# Reading a nanobody interface on a putative DNA-binding protein

An arginine projects from a helix of the target, a putative bacterial DNA-binding protein, placing a positive charge beside a patch of alanine, valine and leucine. The binder is a nanobody. Nothing here is assayed: all structures and effects on binding are a model's predictions.

Target sequence: MPPSTVAALAQLGADLAVARLRRKESLKTWAKRMGISVPTLLRLEAGEPSVSLGVLATALWLIGRDQALATLATPKEDRGALELDVRQAEDLGRARVRATTRAKMKKAAMRQTQPEGEAGP

Starting nanobody: QVQLVESGGGLVQAGGSLRLSCAASGFTFSSYNMYWYRQAPGKEREWVAAIFSKVDGSEYADSVKGRFTISRDNAKNTVYLQMNSLKPEDTAVYYCYVYLDRRYWGQGTQVTVSA

Structure prediction before any mutation:
């Protein structure tokens, strides 16, 4: 795992332990409410990645934060994808300008080649 | 390199006391929960105590609650286990534990409690 991800899981686990302790819940009573074993809860609070997503989601639900889970990858807030969309729109705009310029030059060339009834000397 | 080194084990009579230490190095000690586990001969390793990084608090297995106290000194990168009112069933190798990018265990320190 990337180092920043390791740190993030450690922080999340530690914060979940804080949330439980602020509610005055032992590992035993909290694990029972979550439907898991004490060893599994210990792993969650240590930040171990082997804990299932379902266990994490249940812990967040108990502290009233499960809605936050649903919004972690919200498309409107994906700045990387928005940046790609902006670049694509800019590229299409440049392509339209180039196409318009070519069309104007083609029209100008066609007028130059059409006879206008010139008289010579 | 991550290292956990336990010390303080030994032979003690029932009712006696011991204090275990675990010197940690190679990581930001103050950022992580720390744990003690133990393993008696022929048994699986079992959790004993936890101390938390972000809150002043600790937790204990039922079998040791009221007799053991876990503490930490972030300035010395050391976690401690004060073991009082020791019983023969506390006889085990005691391990310091942390999870970082993987599971790290110390080498263990033997505690033997005679009747």
């Amino acid at each position: 795992m990337p180092p920043s991800t390791v740190a993030a899981l450690a922080q999340l686990g530690a914060d979940l332990a804080v949330a439980r302790l602020r509610r005055k819940e032992s590992l035993k009573t909290w694990a029972k409410r979550m439907g898991i074993s004490v060893p599994t809860l210990l792993r969650l609070e240590a930040g171990e990645p082997s804990v299932s997503l379902g266990v994490l989601a249940t812990a967040l639900w108990l502290i009233g934060r499960d809605q936050a889970l649903a919004t972690l990858a919200t498309p409107k807030e994906d700045r990387g994808a928005l940046e790609l969309d902006v670049r694509q729109a800019e590229d299409l705009g440049r392509a339209r300008v180039r196409a318009t310029t070519r069309a104007k030059m083609k029209k100008a060339a066609m007028r130059q080649t059409q006879p206008e009834g010139e008289a010579g000397p | 390199q991550v290292q956990l080194v336990e010390s303080g084990g030994g032979l003690v009579q029932a009712g006696g006391s011991l204090r275990l230490s675990c010197a940690a190095s190679g990581f930001t000690f103050s950022s992580y929960n720390m744990y003690w586990y133990r393993q008696a001969p022929g048994k699986e390793r079992e959790w004993v105590a936890a101390i938390f990084s972000k809150v002043d608090g600790s937790e204990y297995a039922d079998s040791v609650k009221g007799r053991f106290t876990i503490s930490r000194d972030n300035a010395k990168n050391t976690v401690y286990l004060q073991m009082n009112s020791l019983k023969p069933e506390d006889t085990a190798v005691y391990y310091c534990y942390v999870y970082l990018d993987r599971r790290y265990w110390g080498q263990g320190t033997q505690v033997t409690v005679s009747a």

Numbering is sequential along each chain and follows no antibody scheme. Every mutation is made in the binder, on the running best.

## CDR2 and the target helix

The first mutant changes F to Y at position 52, a CDR2 residue resting on target A17 and L21. In this binder, the mutation boosts predicted binding. Y52 keeps both contacts and hydrogen-bonds to target R20, which probably outweighs a lost bond between binder E59 and the backbone of target L27. This mutant becomes the running best.

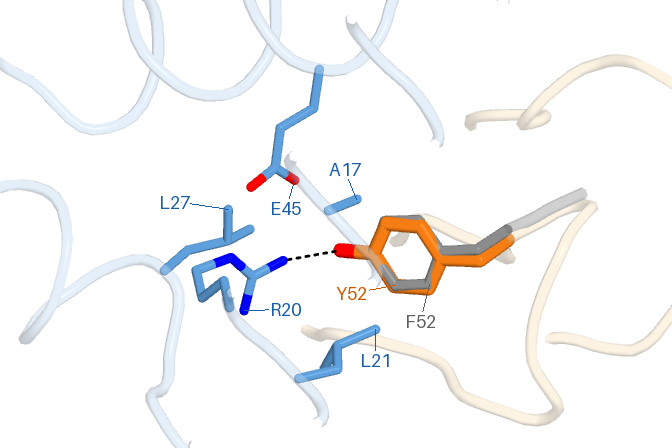
F to Y at position 52, with the old side chain gray, the new one orange, and target residues including A17, R20 and L21 blue. Dashes in these pictures mark polar contacts in a single prediction; the text counts only contacts that most of the models share.

Next, Y to W at position 35 accompanies K to I at position 54. Y35, in CDR1, lies against target L42 and A46; K54, in CDR2, touches target A14 and forms a salt bridge with D15. Of the two designs, the running best is by far the better predicted binder. The mutant cannot be placed reliably on the target. Added bulk or the missing charge could be responsible.

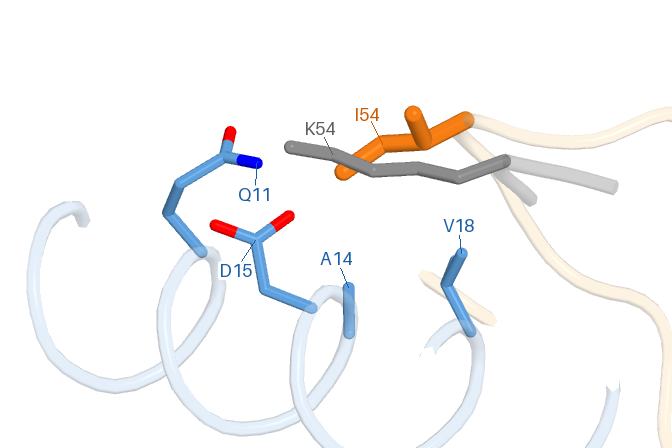
K to I at position 54, near target A14, D15 and V18.

G to A at position 57 comes with L to V at position 100. G57, in CDR2, has no stable partner, and L100, in CDR3, grazes target V6. As far as predicted binding goes, the pair is highly beneficial. A57 brushes target L21, V100 still grazes V6, and binder E59 regains its backbone bond. These modest changes hardly explain so large a gain, and neither mutation can be credited alone. Both are carried forward with Y52.

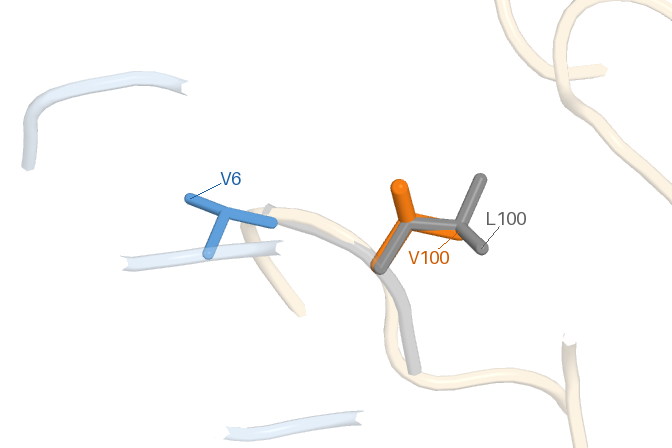
L to V at position 100, beside target V6.

## CDR3 and the target loop

S to T at position 58 is paired with Y to F at position 99. S58, in CDR2, makes no lasting contact, while Y99, in CDR3, rests on target E48 and P49. With the running best as the baseline, the pair lowers predicted affinity. T58 finds no partner, and F99 keeps both contacts while adding target G47, so the contacts leave the loss unexplained.

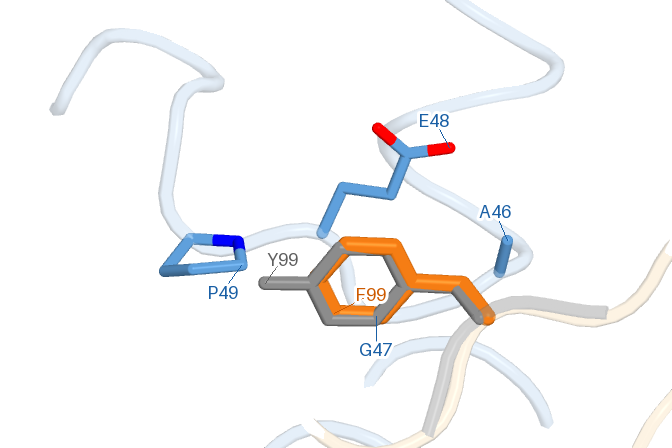
Y to F at position 99, beside target G47, E48 and P49.

Y to F at position 99 returns with F to A at position 29, a CDR1 residue with no consistent target contact. Predicted affinity is essentially unaltered. A29 stays out of the interface, and F99 again covers target G47 to P49. Contacts gained and lost elsewhere may offset each other. The running best stands.

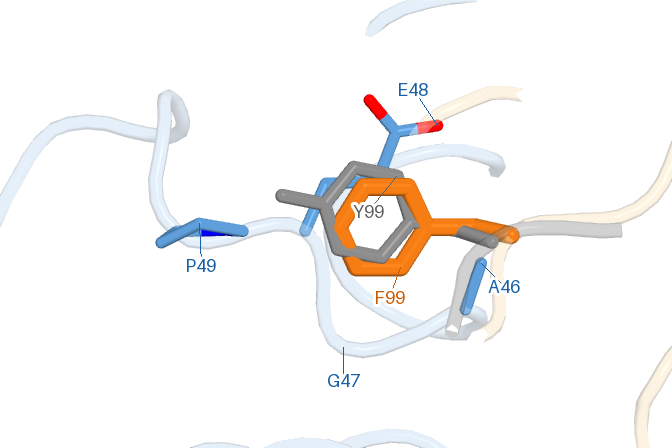
Y to F at position 99, with target A46 through P49.

Now Y to F at position 99 is made alone, removing the hydroxyl from the ring on target E48 and P49. In this binder, it does not appreciably alter modelled binding. F99 holds the same contacts, so the hydroxyl looks dispensable, and T58 becomes the likelier cause of the earlier loss. Y99 is retained.

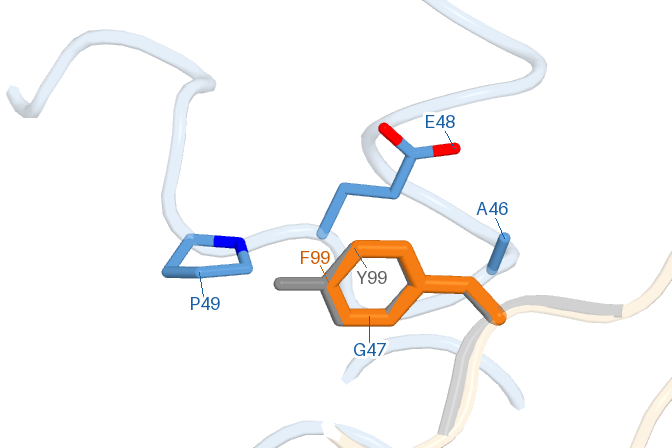
Y to F at position 99, next to target E48 and P49.

## Aromatic side chains across the site

Y to L at position 32 joins Y to F at position 52. Y32, in CDR1, leans on target A10; Y52 touches target A17 and L21 and bonds to R20. Between this mutant and the running best, the better predicted binder is the running best. L32 scarcely reaches A10 and F52 cannot make the hydrogen bond, so either could contribute.

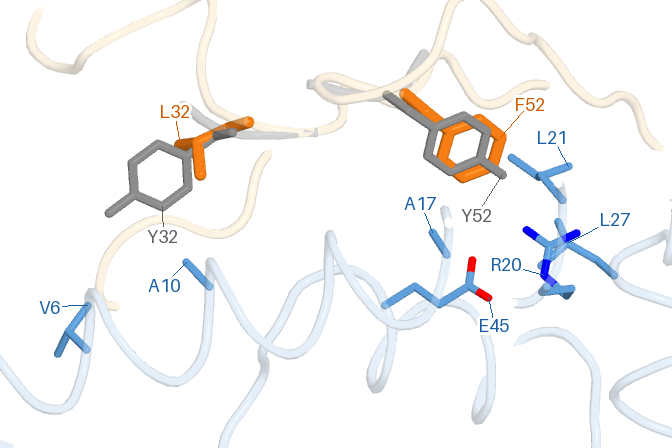
Y to L at position 32 and Y to F at position 52, with target A10, A17, R20 and L21.

Y to F at position 52 alone removes the hydroxyl that meets target R20. For predicted binding, this is detrimental. The ring still rests on target A17 and L21, which points to the missing hydrogen bond as the cost.

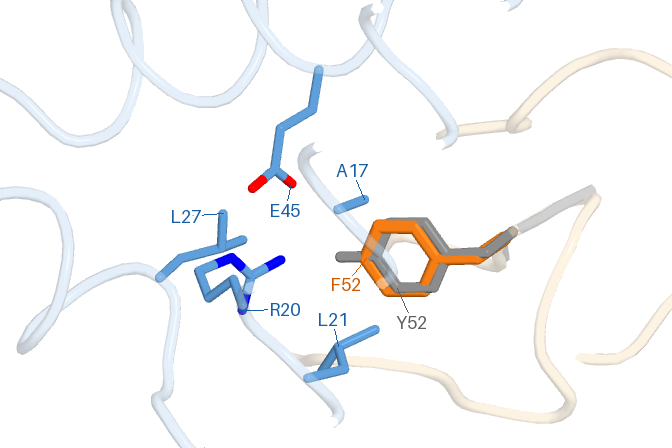
Y to F at position 52, near target A17, R20 and L21.

Y to L at position 52 replaces the whole ring at that patch. Relative to the running best, it sharply lowers computed affinity. L52 still touches target A17 and L21, but the R20 bond goes, as does binder E59's backbone bond. Since leucine fares worse than phenylalanine, a broad, flat ring probably fits better than a branched chain.

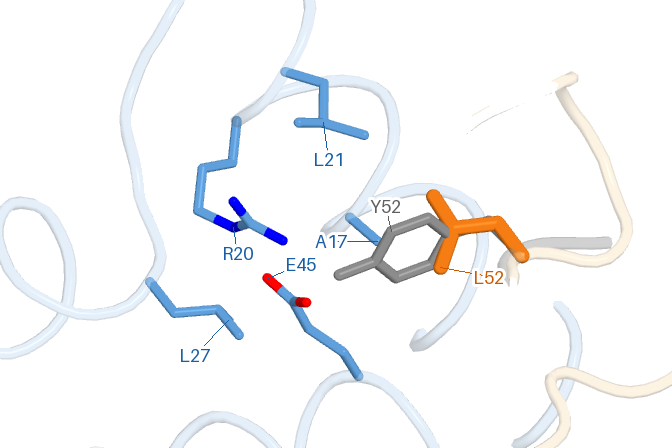
Y to L at position 52, with target A17, R20, L21 and L27.

Y to N at position 99 exchanges the ring on target E48 and P49 for a small amide. Predicted affinity is compromised. N99 touches target A46 and hydrogen-bonds to the backbone of A46 and G47. These bonds apparently do not replace the ring's coverage, perhaps because polar groups must give up water to form them.

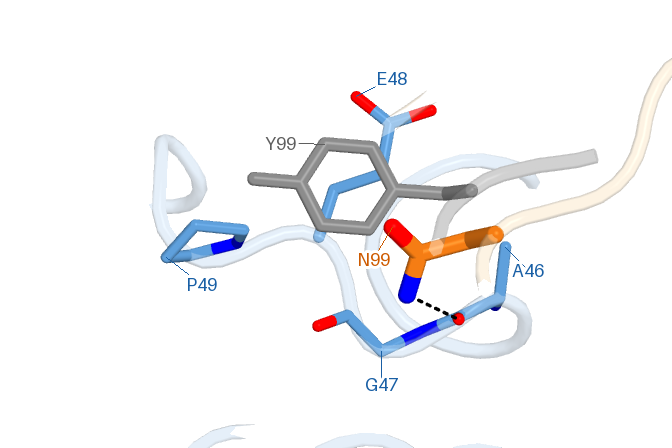
Y to N at position 99, with target A46, G47, E48 and P49.

## Around target R20 and L21

A to I at position 57 comes with E to Q at position 59. A57 brushes target L21, while E59, also in CDR2, forms a salt bridge with target R20, rests on L27 and bonds to its backbone. In this binder, the pair greatly reduces predicted binding. I57 settles against L21, but Q59 only skims R20, L21 and L27. Losing the charge pair is a plausible cause, though isoleucine's bulk may contribute.

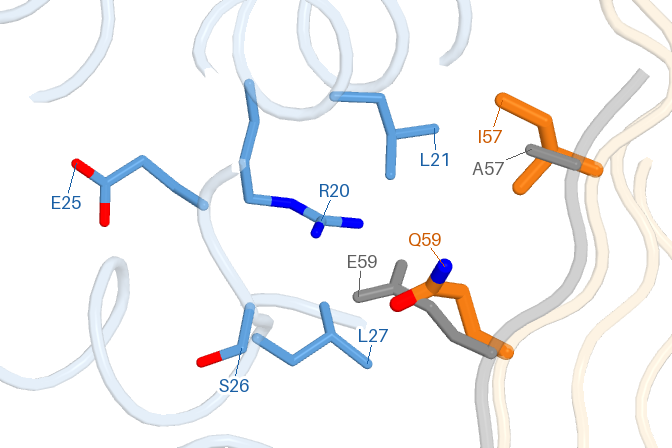
A to I at position 57 and E to Q at position 59, near target R20, L21 and L27.

Y to Q at position 52 puts a flexible polar chain where the ring meets target A17, R20 and L21. Of the two designs, the running best is expected to bind better. Q52 keeps only L21, while binder E59 loses its backbone bond and sits near the like-charged target E45. Glutamine costs less than leucine, suggesting that hydrophobicity alone does not satisfy this partly polar spot.

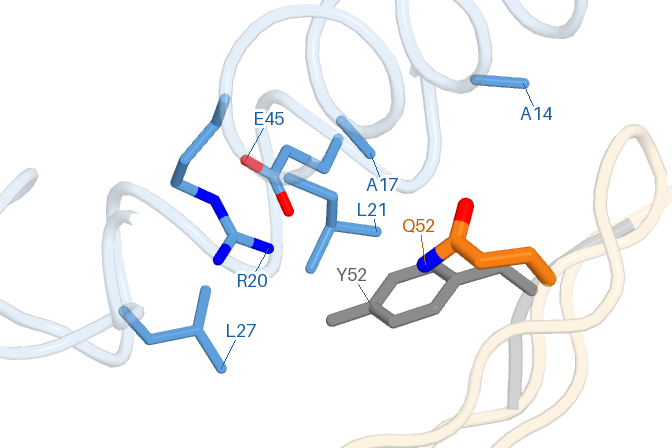
Y to Q at position 52, with target A17, R20, L21 and E45.

## Polar contacts at target E45 and E48

In CDR1, Y to R at position 32 accompanies N to A at position 33. Y32 leans on target A10, and N33 bonds to the backbone of target E45. As far as modelled binding goes, the pair is about neutral. R32 only grazes A10 and A33 has no stable partner, so the original contacts may contribute little, unless shifts elsewhere compensate. Neither mutation is kept.

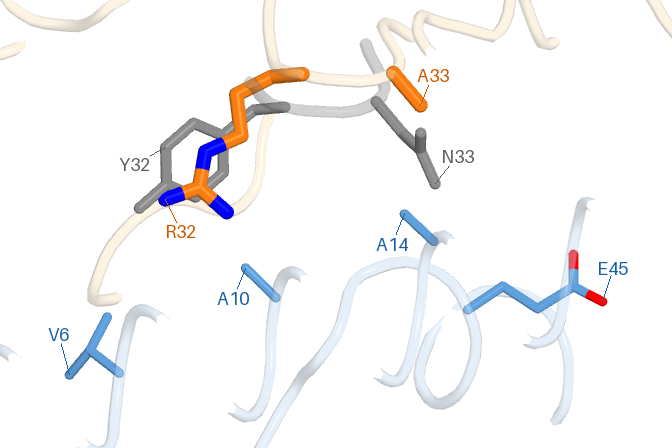
Y to R at position 32 and N to A at position 33, with target A10 and E45.

In CDR3, Y to F at position 97 joins Y to F at position 99. Y97 hydrogen-bonds to target E48, and Y99 covers E48 and P49. Predicted affinity stays near the baseline of the running best. F97 loses the bond, F99 keeps its cover, and binder R103 gains packing against E48. The bond seems expendable, perhaps because R103 also pairs with that glutamate. Both tyrosines stay.

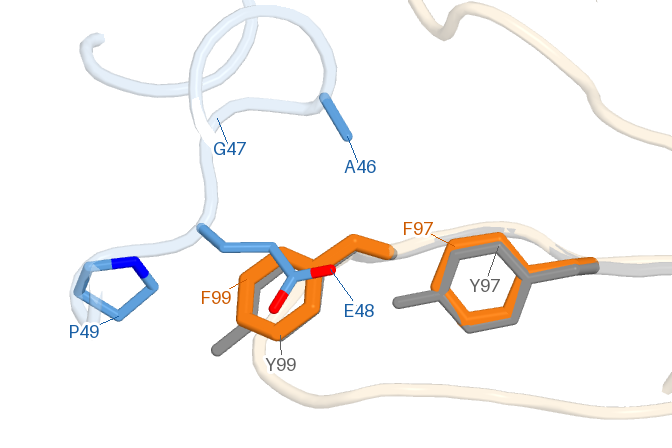
Y to F at positions 97 and 99, beside target G47, E48 and P49.

Y to R at position 97 replaces that hydrogen-bond donor to target E48 with a positive charge. Computed affinity is compromised. R97 does form a salt bridge with E48, so the contacts do not explain the loss. Repulsion from binder R103 or target R43 is one possibility.

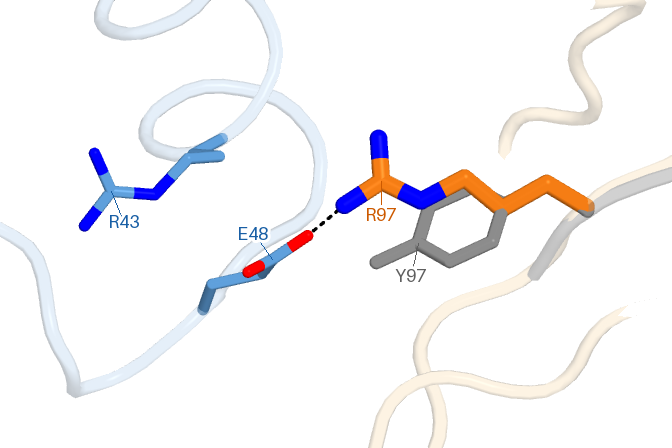
Y to R at position 97, with target R43 and E48.

N to H at position 33 comes with V to L at position 100. N33 bonds to the backbone of target E45, and V100 grazes target V6. In this binder, the pair reduces predicted binding. H33 keeps the bond and adds contact with target A14, while L100 still grazes V6. The contacts offer no clear reason, and either mutation could be responsible.

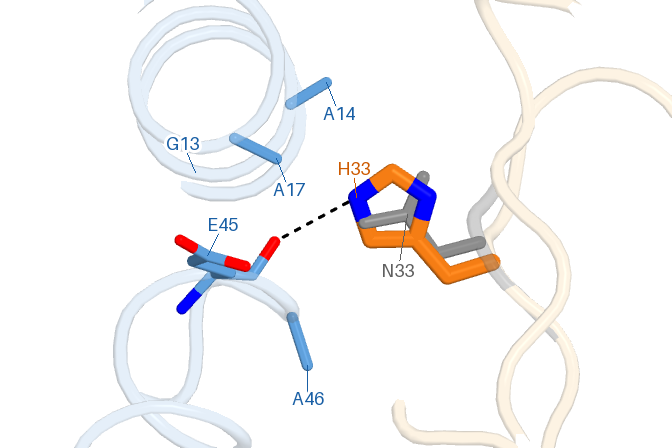
N to H at position 33, near target A14 and E45.

## CDR2 beside target L21 and L27

A to V at position 57 enlarges the side chain that brushes target L21. Of the mutant and the running best, neither is the clearly better predicted binder. V57 sits more fully against L21, but the extra contact apparently adds little. A57 is retained.

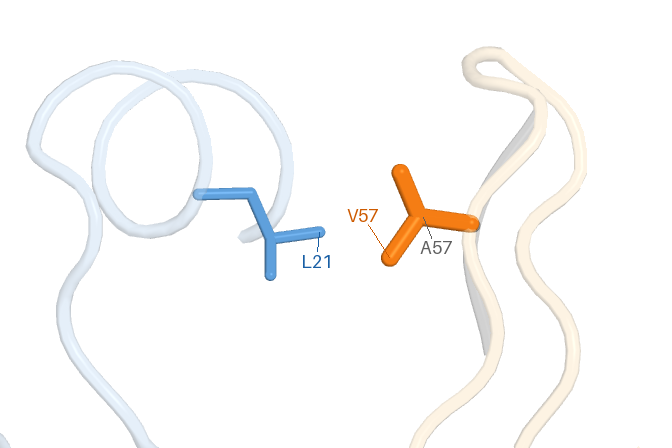
A to V at position 57, beside target L21.

E to Q at position 59 is combined with Y to D at position 99. E59 engages target R20 and L27; Y99 covers target E48 and P49. For predicted binding, the pair is severely detrimental. No dependable bound arrangement emerges. Removing a salt bridge and placing an acid near E48 could both hurt, but their effects cannot be separated.

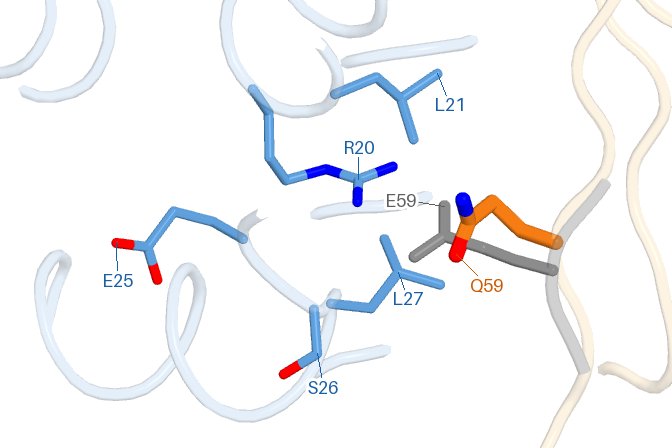
E to Q at position 59, with target R20, S26 and L27.

## The whole interface

The overall best design carries F to Y at position 52, G to A at position 57 and L to V at position 100. It is predicted to bind far better than the start, through a confidently modelled interface.

Final sequence: QVQLVESGGGLVQAGGSLRLSCAASGFTFSSYNMYWYRQAPGKEREWVAAIYSKVDASEYADSVKGRFTISRDNAKNTVYLQMNSLKPEDTAVYYCYVYVDRRYWGQGTQVTVSA

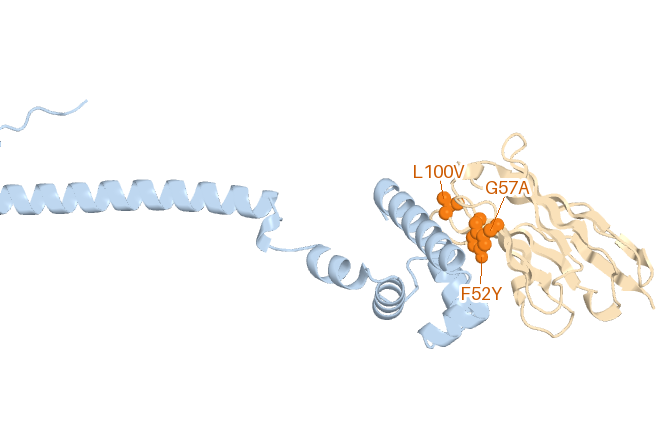
The final complex, with the target pale blue, the binder pale orange and the side chains that differ from the start as orange spheres.

The predictions favor tyrosine at binder position 52, where one side chain covers target A17 and L21 and hydrogen-bonds to R20. They also favor glutamate at 59, opposite R20, although that evidence comes only from double mutants. Position 99 suits an aromatic ring over target E48 and P49, with or without a hydroxyl, and position 97 also accepts tyrosine or phenylalanine. Alanine at 57 and valine at 100 are favored together, with valine tolerated at 57. Binder Y35 and K54 are safest retained, since changing both is very costly, while positions 32 and 33 allow some variation.

The predictions argue against phenylalanine, glutamine and especially leucine at 52, small polar residues at 99, arginine at 97 and probably threonine at 58. On this target, a new hydrogen bond or salt bridge does not appear to repay the loss of a well-placed ring.